The target is a type III secretion protein from Listeriaceae.

Target sequence: MDQKMEALHQQLQKMRREKEVQEDALYVIRQKQVRLESVESELFHMEREKSNLVAQAHEVWQGNHGRSVAHEAEDIAHQNWRQLRRTVEDSREALQQEQKRLQNNVYQLEEEQKRIHKELLL

Starting binder sequence: SLTPAQKEMNKKMAKLIKKAKKANKKLQDILDDLEDDDDDDSEVLKKLLKLIKKQGKKLKDIQKEFKEVSKEEN

This is the structural model for those sequences.
Amino acid sequence: MDQKMEALHQQLQKMRREKEVQEDALYVIRQKQVRLESVESELFHMEREKSNLVAQAHEVWQGNHGRSVAHEAEDIAHQNWRQLRRTVEDSREALQQEQKRLQNNVYQLEEEQKRIHKELLL
Amino acid sequence: SLTPAQKEMNKKMAKLIKKAKKANKKLQDILDDLEDDDDDDSEVLKKLLKLIKKQGKKLKDIQKEFKEVSKEEN
Repeated sequence: MDQKMEALHQQLQKMRREKEVQEDALYVIRQKQVRLESVESELFHMEREKSNLVAQAHEVWQGNHGRSVAHEAEDIAHQNWRQLRRTVEDSREALQQEQKRLQNNVYQLEEEQKRIHKELLL
Repeated sequence: SLTPAQKEMNKKMAKLIKKAKKANKKLQDILDDLEDDDDDDSEVLKKLLKLIKKQGKKLKDIQKEFKEVSKEEN
């Protein structure tokens, strides 16, 4: 009986330490998400400005070579935007999936702590 | 010589290149602040950094091409 009760208390202490590790990791993930959102906002603004520059290039460069460069700029801008949008979405999803995993780890630890506390009352 | 409209466009292009450098710096600072560089979320951020660097290089190449056009069309 005393040996079982001591083992349960030791298990609770271990779980508390494991929960703190998960919660510290959650804080780090949240900081990455906030900073990534700032970068995402800047990238979307840059893409709007790039789109405007491509439109302007078609208006202001009317020679054969200038039109060719403007068409190349348009193709590059479209290709870059597709790649950038996909990678931004992948980055956000990766951080969200890790956040969900850590949140589930905390939830599982909290449920097991409840079971141990109930057993200690018996 | 460049028309006023062409000159203004080149100026806007230089500003966009500078903004791309700032975004690269912000993302690199995020990567530098992370002490666990080998996790999956760090790898995705590194991929994004590479794409922004590539975009900056392509913008510089386009700017150079417009400078060549300016020499021909004057």

All structures and effects on binding described here were computed, not measured.

The first round combined L2D, in the binder's N-terminal loop, with A5V in its first helix. L2 had rested against the target's W61, and A5 against its V60. Predicted affinity was lower, and the pair was dropped. No reliable binding pose emerged. A charge beside the tryptophan or a branched side chain in the helix could each have been responsible.

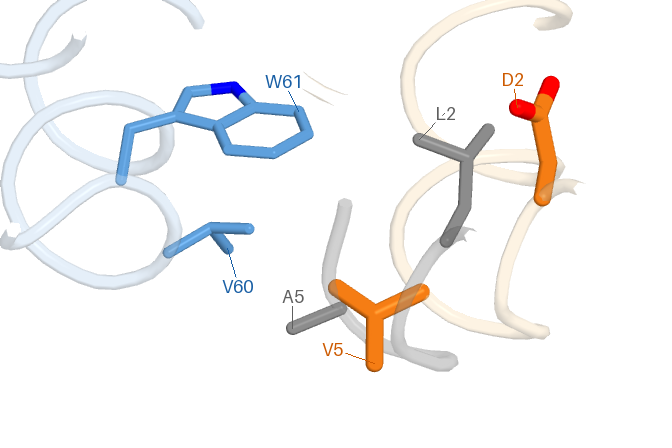
L2D and A5V near target V60 and W61, with old side chains in gray, new ones in orange and target residues in blue. Each close-up shows one of several predicted models, with close polar atoms joined by dashes; the text goes by what most predictions agree on, which may be fewer bonds.

Round 2 brought A23F and I30E to the first helix and E73H to the second. A23 had grazed target E42 and L43, I30 had leaned on R35, and E73 had hydrogen-bonded to the backbone of G63 and G66. The set was predicted to be neutral and was not kept. F23 reached target V39, E42, L43 and M46, but E30 scarcely met R35, H73 had no lasting partner, and binder D33 lost its salt bridge. Gains and losses may have cancelled.

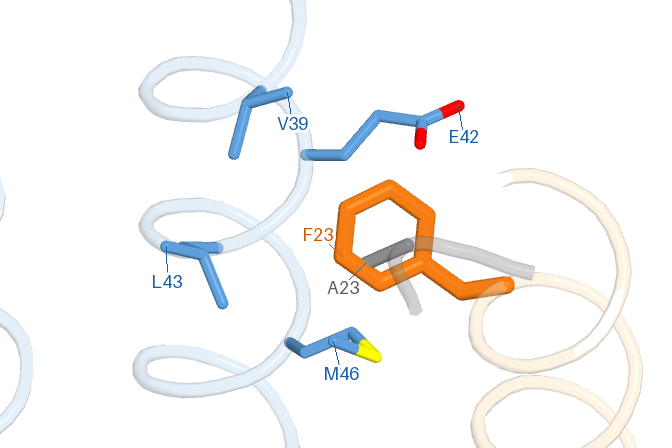
A23F with target V39, E42, L43 and M46.

S42Q and S70L came next, both in the second helix. S42 had no persistent contact with the target, whereas S70 lay against its W61. The changes were expected to hurt binding and were discarded. The complex could not be modelled with confidence. Leucine may have been too large for the space beside W61, though it was not tested alone.

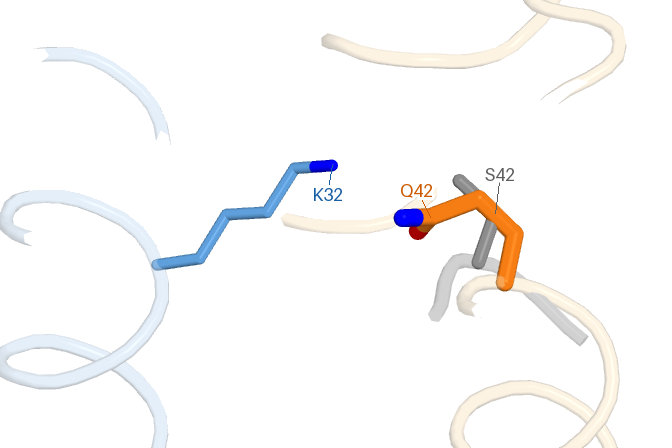
S42Q near target K32.

Round 4 tried L2F with two changes in the second helix, D41E and E65L. L2 had touched target W61 and D41 had touched L95, while E65 sat against target V69, close to the like charge of target E72. The predicted effect was negative, so none was retained. Removing a repulsion can help in principle, but with three changes and no dependable pose, the cause of the decline remained unclear.

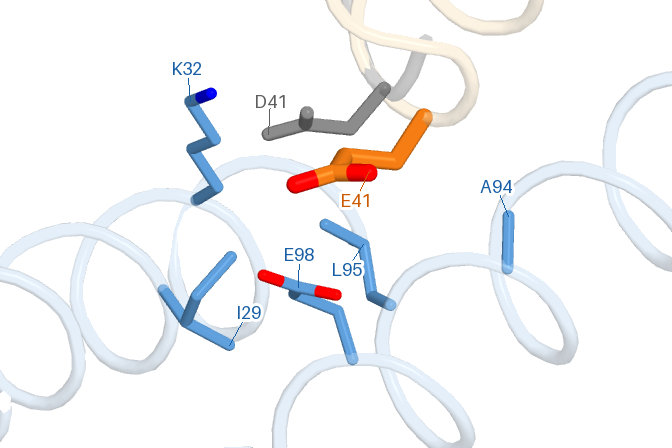
D41E among target I29, K32, A94, L95 and E98.

In round 5, S42T added a methyl group to a serine that had no steady partner on the target. Predicted affinity was essentially unchanged, and serine stayed. T42 only brushed target K32, probably too lightly to matter.

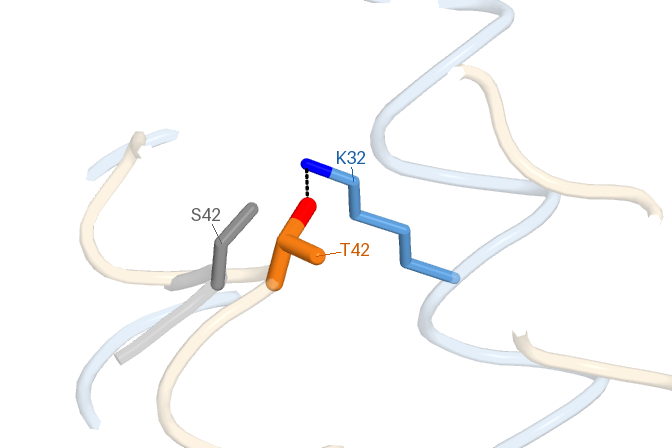
S42T beside target K32.

Round 6 paired Q6M and D33R in the first helix. Q6 had hydrogen-bonded to the backbone of target V60 and packed against V60 and W61, and D33 had formed a salt bridge with target R35. The pair was predicted to be deleterious and was set aside. Its pose was uncertain, but chemistry suggested two possible causes: methionine cannot replace the amide's hydrogen bonding, and arginine would face another positive charge.

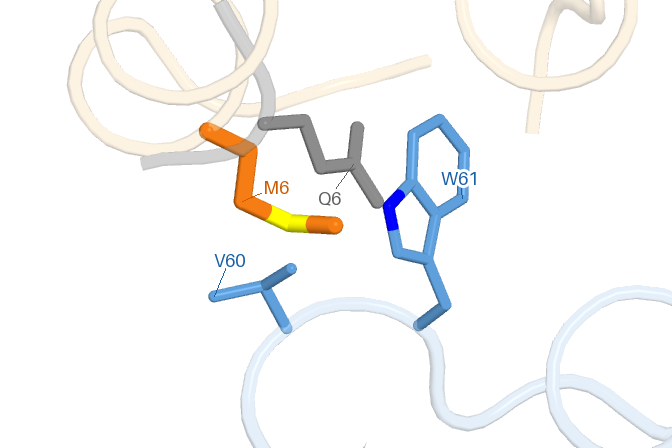
Q6M, overlaid on the earlier design's pose, with target V60 and W61.

S70F then placed an aromatic ring where the binder's serine had met target W61. This was expected to reduce affinity and was not adopted. No convincing complex was obtained. Taken with the earlier leucine variant, the result suggested that this spot had little room for a large side chain.

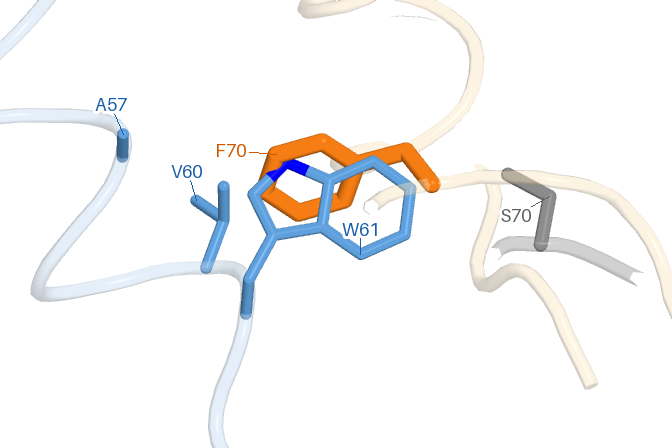
S70F, overlaid on the earlier design's pose, with target A57, V60 and W61.

Round 8 made the single change D33E, lengthening the acid that paired with target R35. Predicted affinity was higher, and this became the best design so far. E33 kept the salt bridge, while binder E72 lost its packing against target H65. The contacts did not explain the gain, although glutamate's longer reach and greater preference for helices may have contributed.

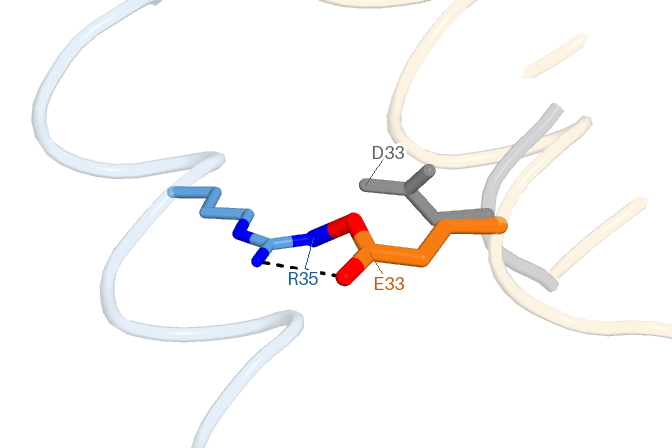
D33E with target R35.

With E33 in place, round 9 tested F66L in the second helix, where the phenylalanine had packed against target A57, W61 and V69. The predicted effect was strongly negative, and F66 was retained. The variant had no trustworthy pose. Leucine is also hydrophobic, so the loss suggested that this patch needed the size or flat shape of an aromatic ring.

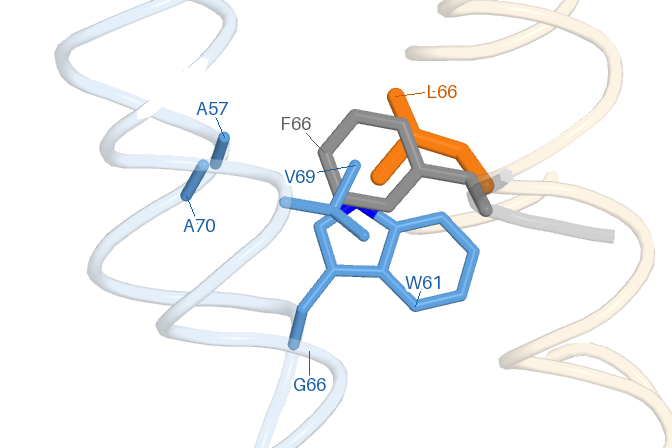
F66L among target A57, W61, G66, V69 and A70.

The next change was M9F in the first helix, at a methionine that lay across target L53, A57 and W61. It was expected to enhance affinity and joined the best design so far. F9 held all three contacts and added target V60. Farther away, binder Q55 gained a hydrogen bond to the backbone of target N80. The broad, rigid ring probably covered its hydrophobic patch more fully than the flexible methionine had.

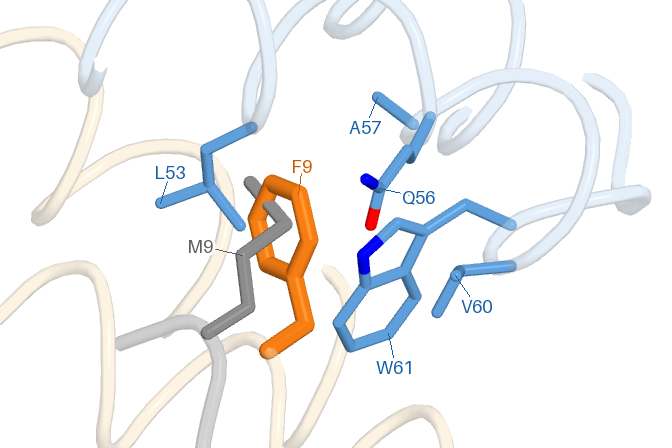
M9F with target L53, Q56, A57, V60 and W61.

Round 11 introduced L34E in the first helix, replacing a leucine that rested on target K32. The change was predicted to be neutral and was left out. E34 preserved that packing and formed salt bridges with both K32 and R35. Exposed charges pair well with water too, which may be why the extra bridges brought no predicted benefit.

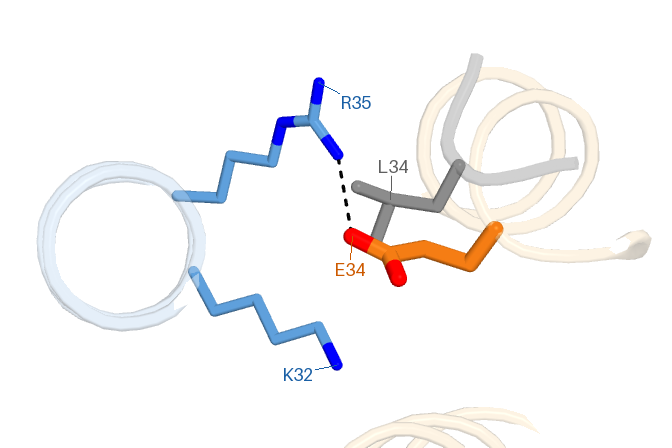
L34E with target K32 and R35.

Two changes in the second helix, L45F and S70A, made up round 12. L45 had contacted target K32 and L36, and S70 still adjoined W61. Together they were predicted to be beneficial, and both were carried forward. F45 extended its packing to target R35, while A70 stayed against W61. The ring may have suited the long carbon stems of the basic residues, and alanine is small and favors helices, but their separate contributions were unknown.

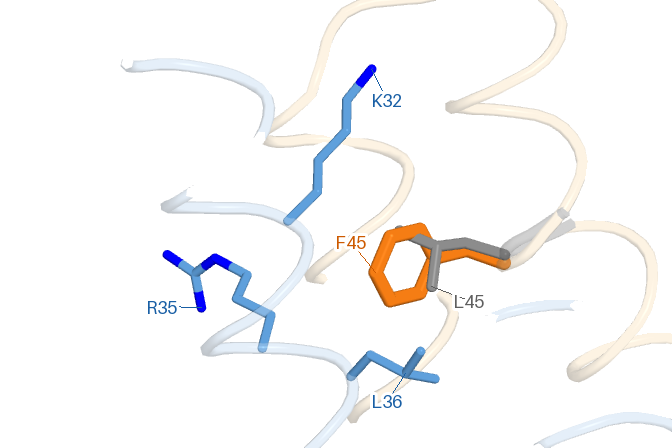
L45F with target K32, R35 and L36.

In round 13, N10M replaced a first-helix asparagine that made only glancing contact with target W61. It was expected neither to help nor to hurt, and N10 remained. M10 did pack against the tryptophan, but binder F66 lost target A57, and binder V69 lost target V69. Packing seemed to have been redistributed rather than improved.

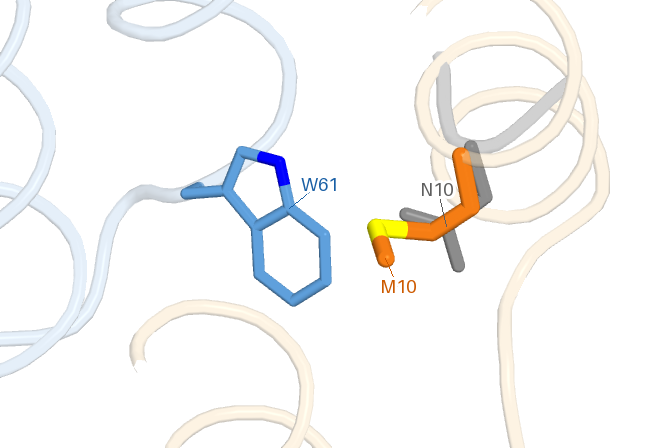
N10M beside target W61.

Round 14 altered both ends of the binder with Q6L and E73G. Besides packing on target V60 and W61, Q6 had hydrogen-bonded to the V60 backbone. E73 had touched target G63 and bonded to the backbone of G66. Predicted affinity was much lower, and the pair was rejected. No pose could be assigned with confidence. Neither new side chain could make those hydrogen bonds, and glycine may also have loosened the helix end. Since E73H had been tolerated in round 2, the loss of the glutamate's bonds was unlikely to be the whole explanation.

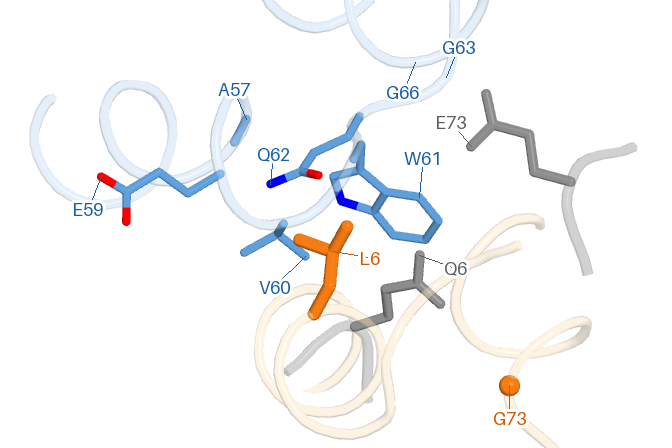
Q6L and E73G, overlaid on the earlier design's pose, near target V60, W61, G63 and G66.

F66Y followed, adding a hydroxyl to the ring that now touched target A57, W61, V69 and A70. Its predicted effect was negligible, so phenylalanine stayed. Y66 kept W61 and V69, gave up A57 and hydrogen-bonded to the backbone of target A70. That tyrosine was tolerated where leucine was not supported the idea that the ring mattered most.

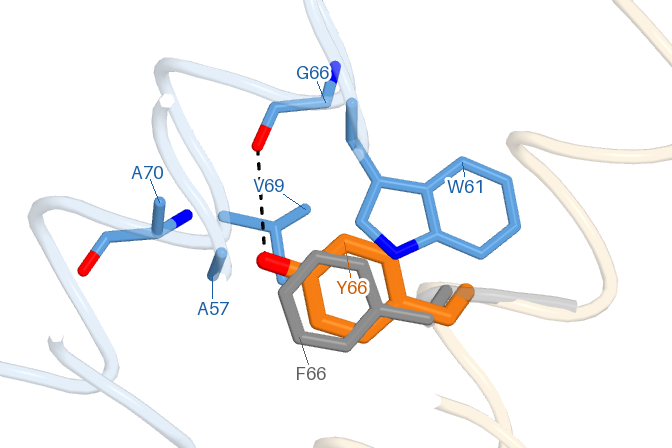
F66Y among target A57, W61, G66, V69 and A70.

Round 16 combined A23I and L27V in the first helix with I62L in the second. A23 had only just reached target L43 and M46, L27 had packed on V39, and I62 on A73 and I76. The trio was expected to help binding and became part of the best design so far. I23 packed against target E42, L43 and M46, V27 kept V39, and L62 added target E72 to its contacts. Binder K19 also gained a hydrogen bond to target H45. Filling the space at position 23 was a plausible contributor, but no change was isolated, and phenylalanine there had given no net gain in a different combination.

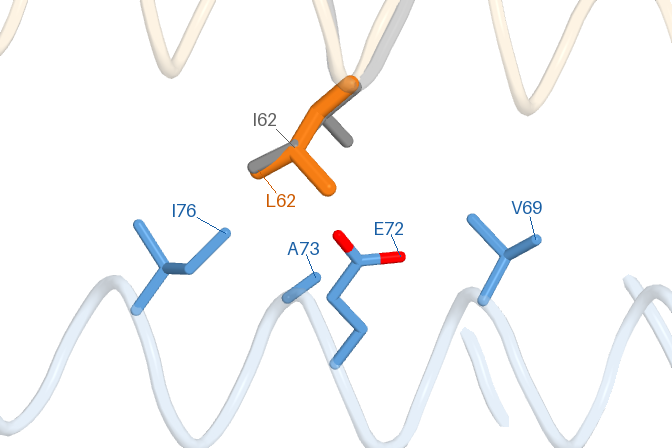
I62L with target V69, E72, A73 and I76.

Round 17 tested L2M together with N10M, at two binder positions that by then only skimmed target W61. Predicted affinity stayed about level, and neither change was kept. M2 made no stable contact, while M10 again settled against W61. As in round 13, more packing from position 10 did not appear to be what the interface lacked.

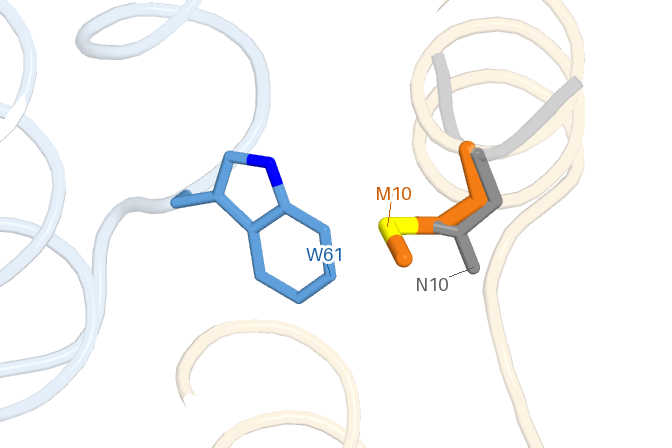
N10M next to target W61.

In round 18, I52F enlarged a second-helix residue that packed against target L43. The change was predicted to be deleterious, and isoleucine was kept. F52 still touched L43, but binder L48 lost that partner and met target T87 instead. The ring may have crowded its neighbor out of a well-fitted site.

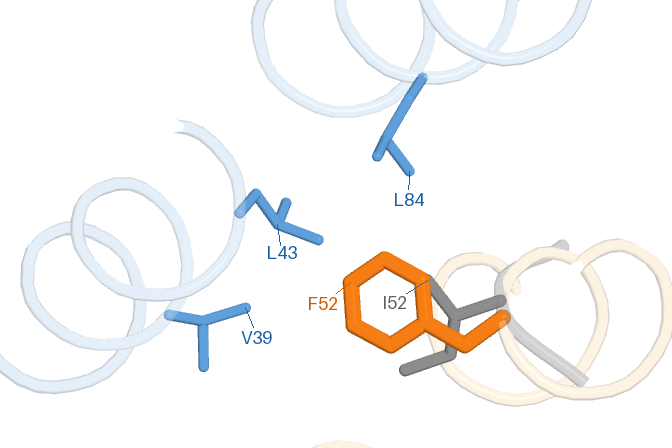
I52F with target V39, L43 and L84.

The best design overall was the one from round 16, carrying M9F, A23I, L27V, D33E, L45F, I62L and S70A. Its predicted affinity was far higher than that of the starting binder, and its interface was modelled with confidence.

Final binder sequence: SLTPAQKEFNKKMAKLIKKAKKINKKVQDILDELEDDDDDDSEVFKKLLKLIKKQGKKLKDLQKEFKEVAKEEN

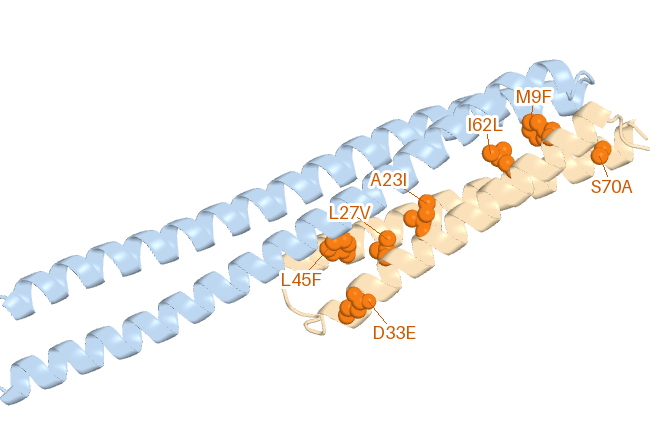
The final complex, with the target in pale blue, the binder in pale orange and the side chains that differ from the start as orange spheres.

Overall, the predictions favored hydrophobic side chains sized to each site along both binder helices. Around target A57 and W61, they favored aromatic rings at binder positions 9 and 66 and a small residue at 70. In the middle, binder I23, V27, L48 and I52 covered target V39, L43 and M46, while L62 lay against target A73 and I76. The target's basic K32 and R35 suited glutamate at binder position 33 and accommodated phenylalanine at 45, although F45, like the residues at 23, 27, 62 and 70, was adopted only in combination. Binder Q6 seemed worth preserving for its backbone hydrogen bond, as both combinations that replaced it lowered predicted affinity. The predictions argued against bulk at 70, phenylalanine at 52 and leucine at 66, and, less certainly, against a positive charge at 33 or glycine at 73. Extra contacts from positions 10 and 34 offered no predicted advantage.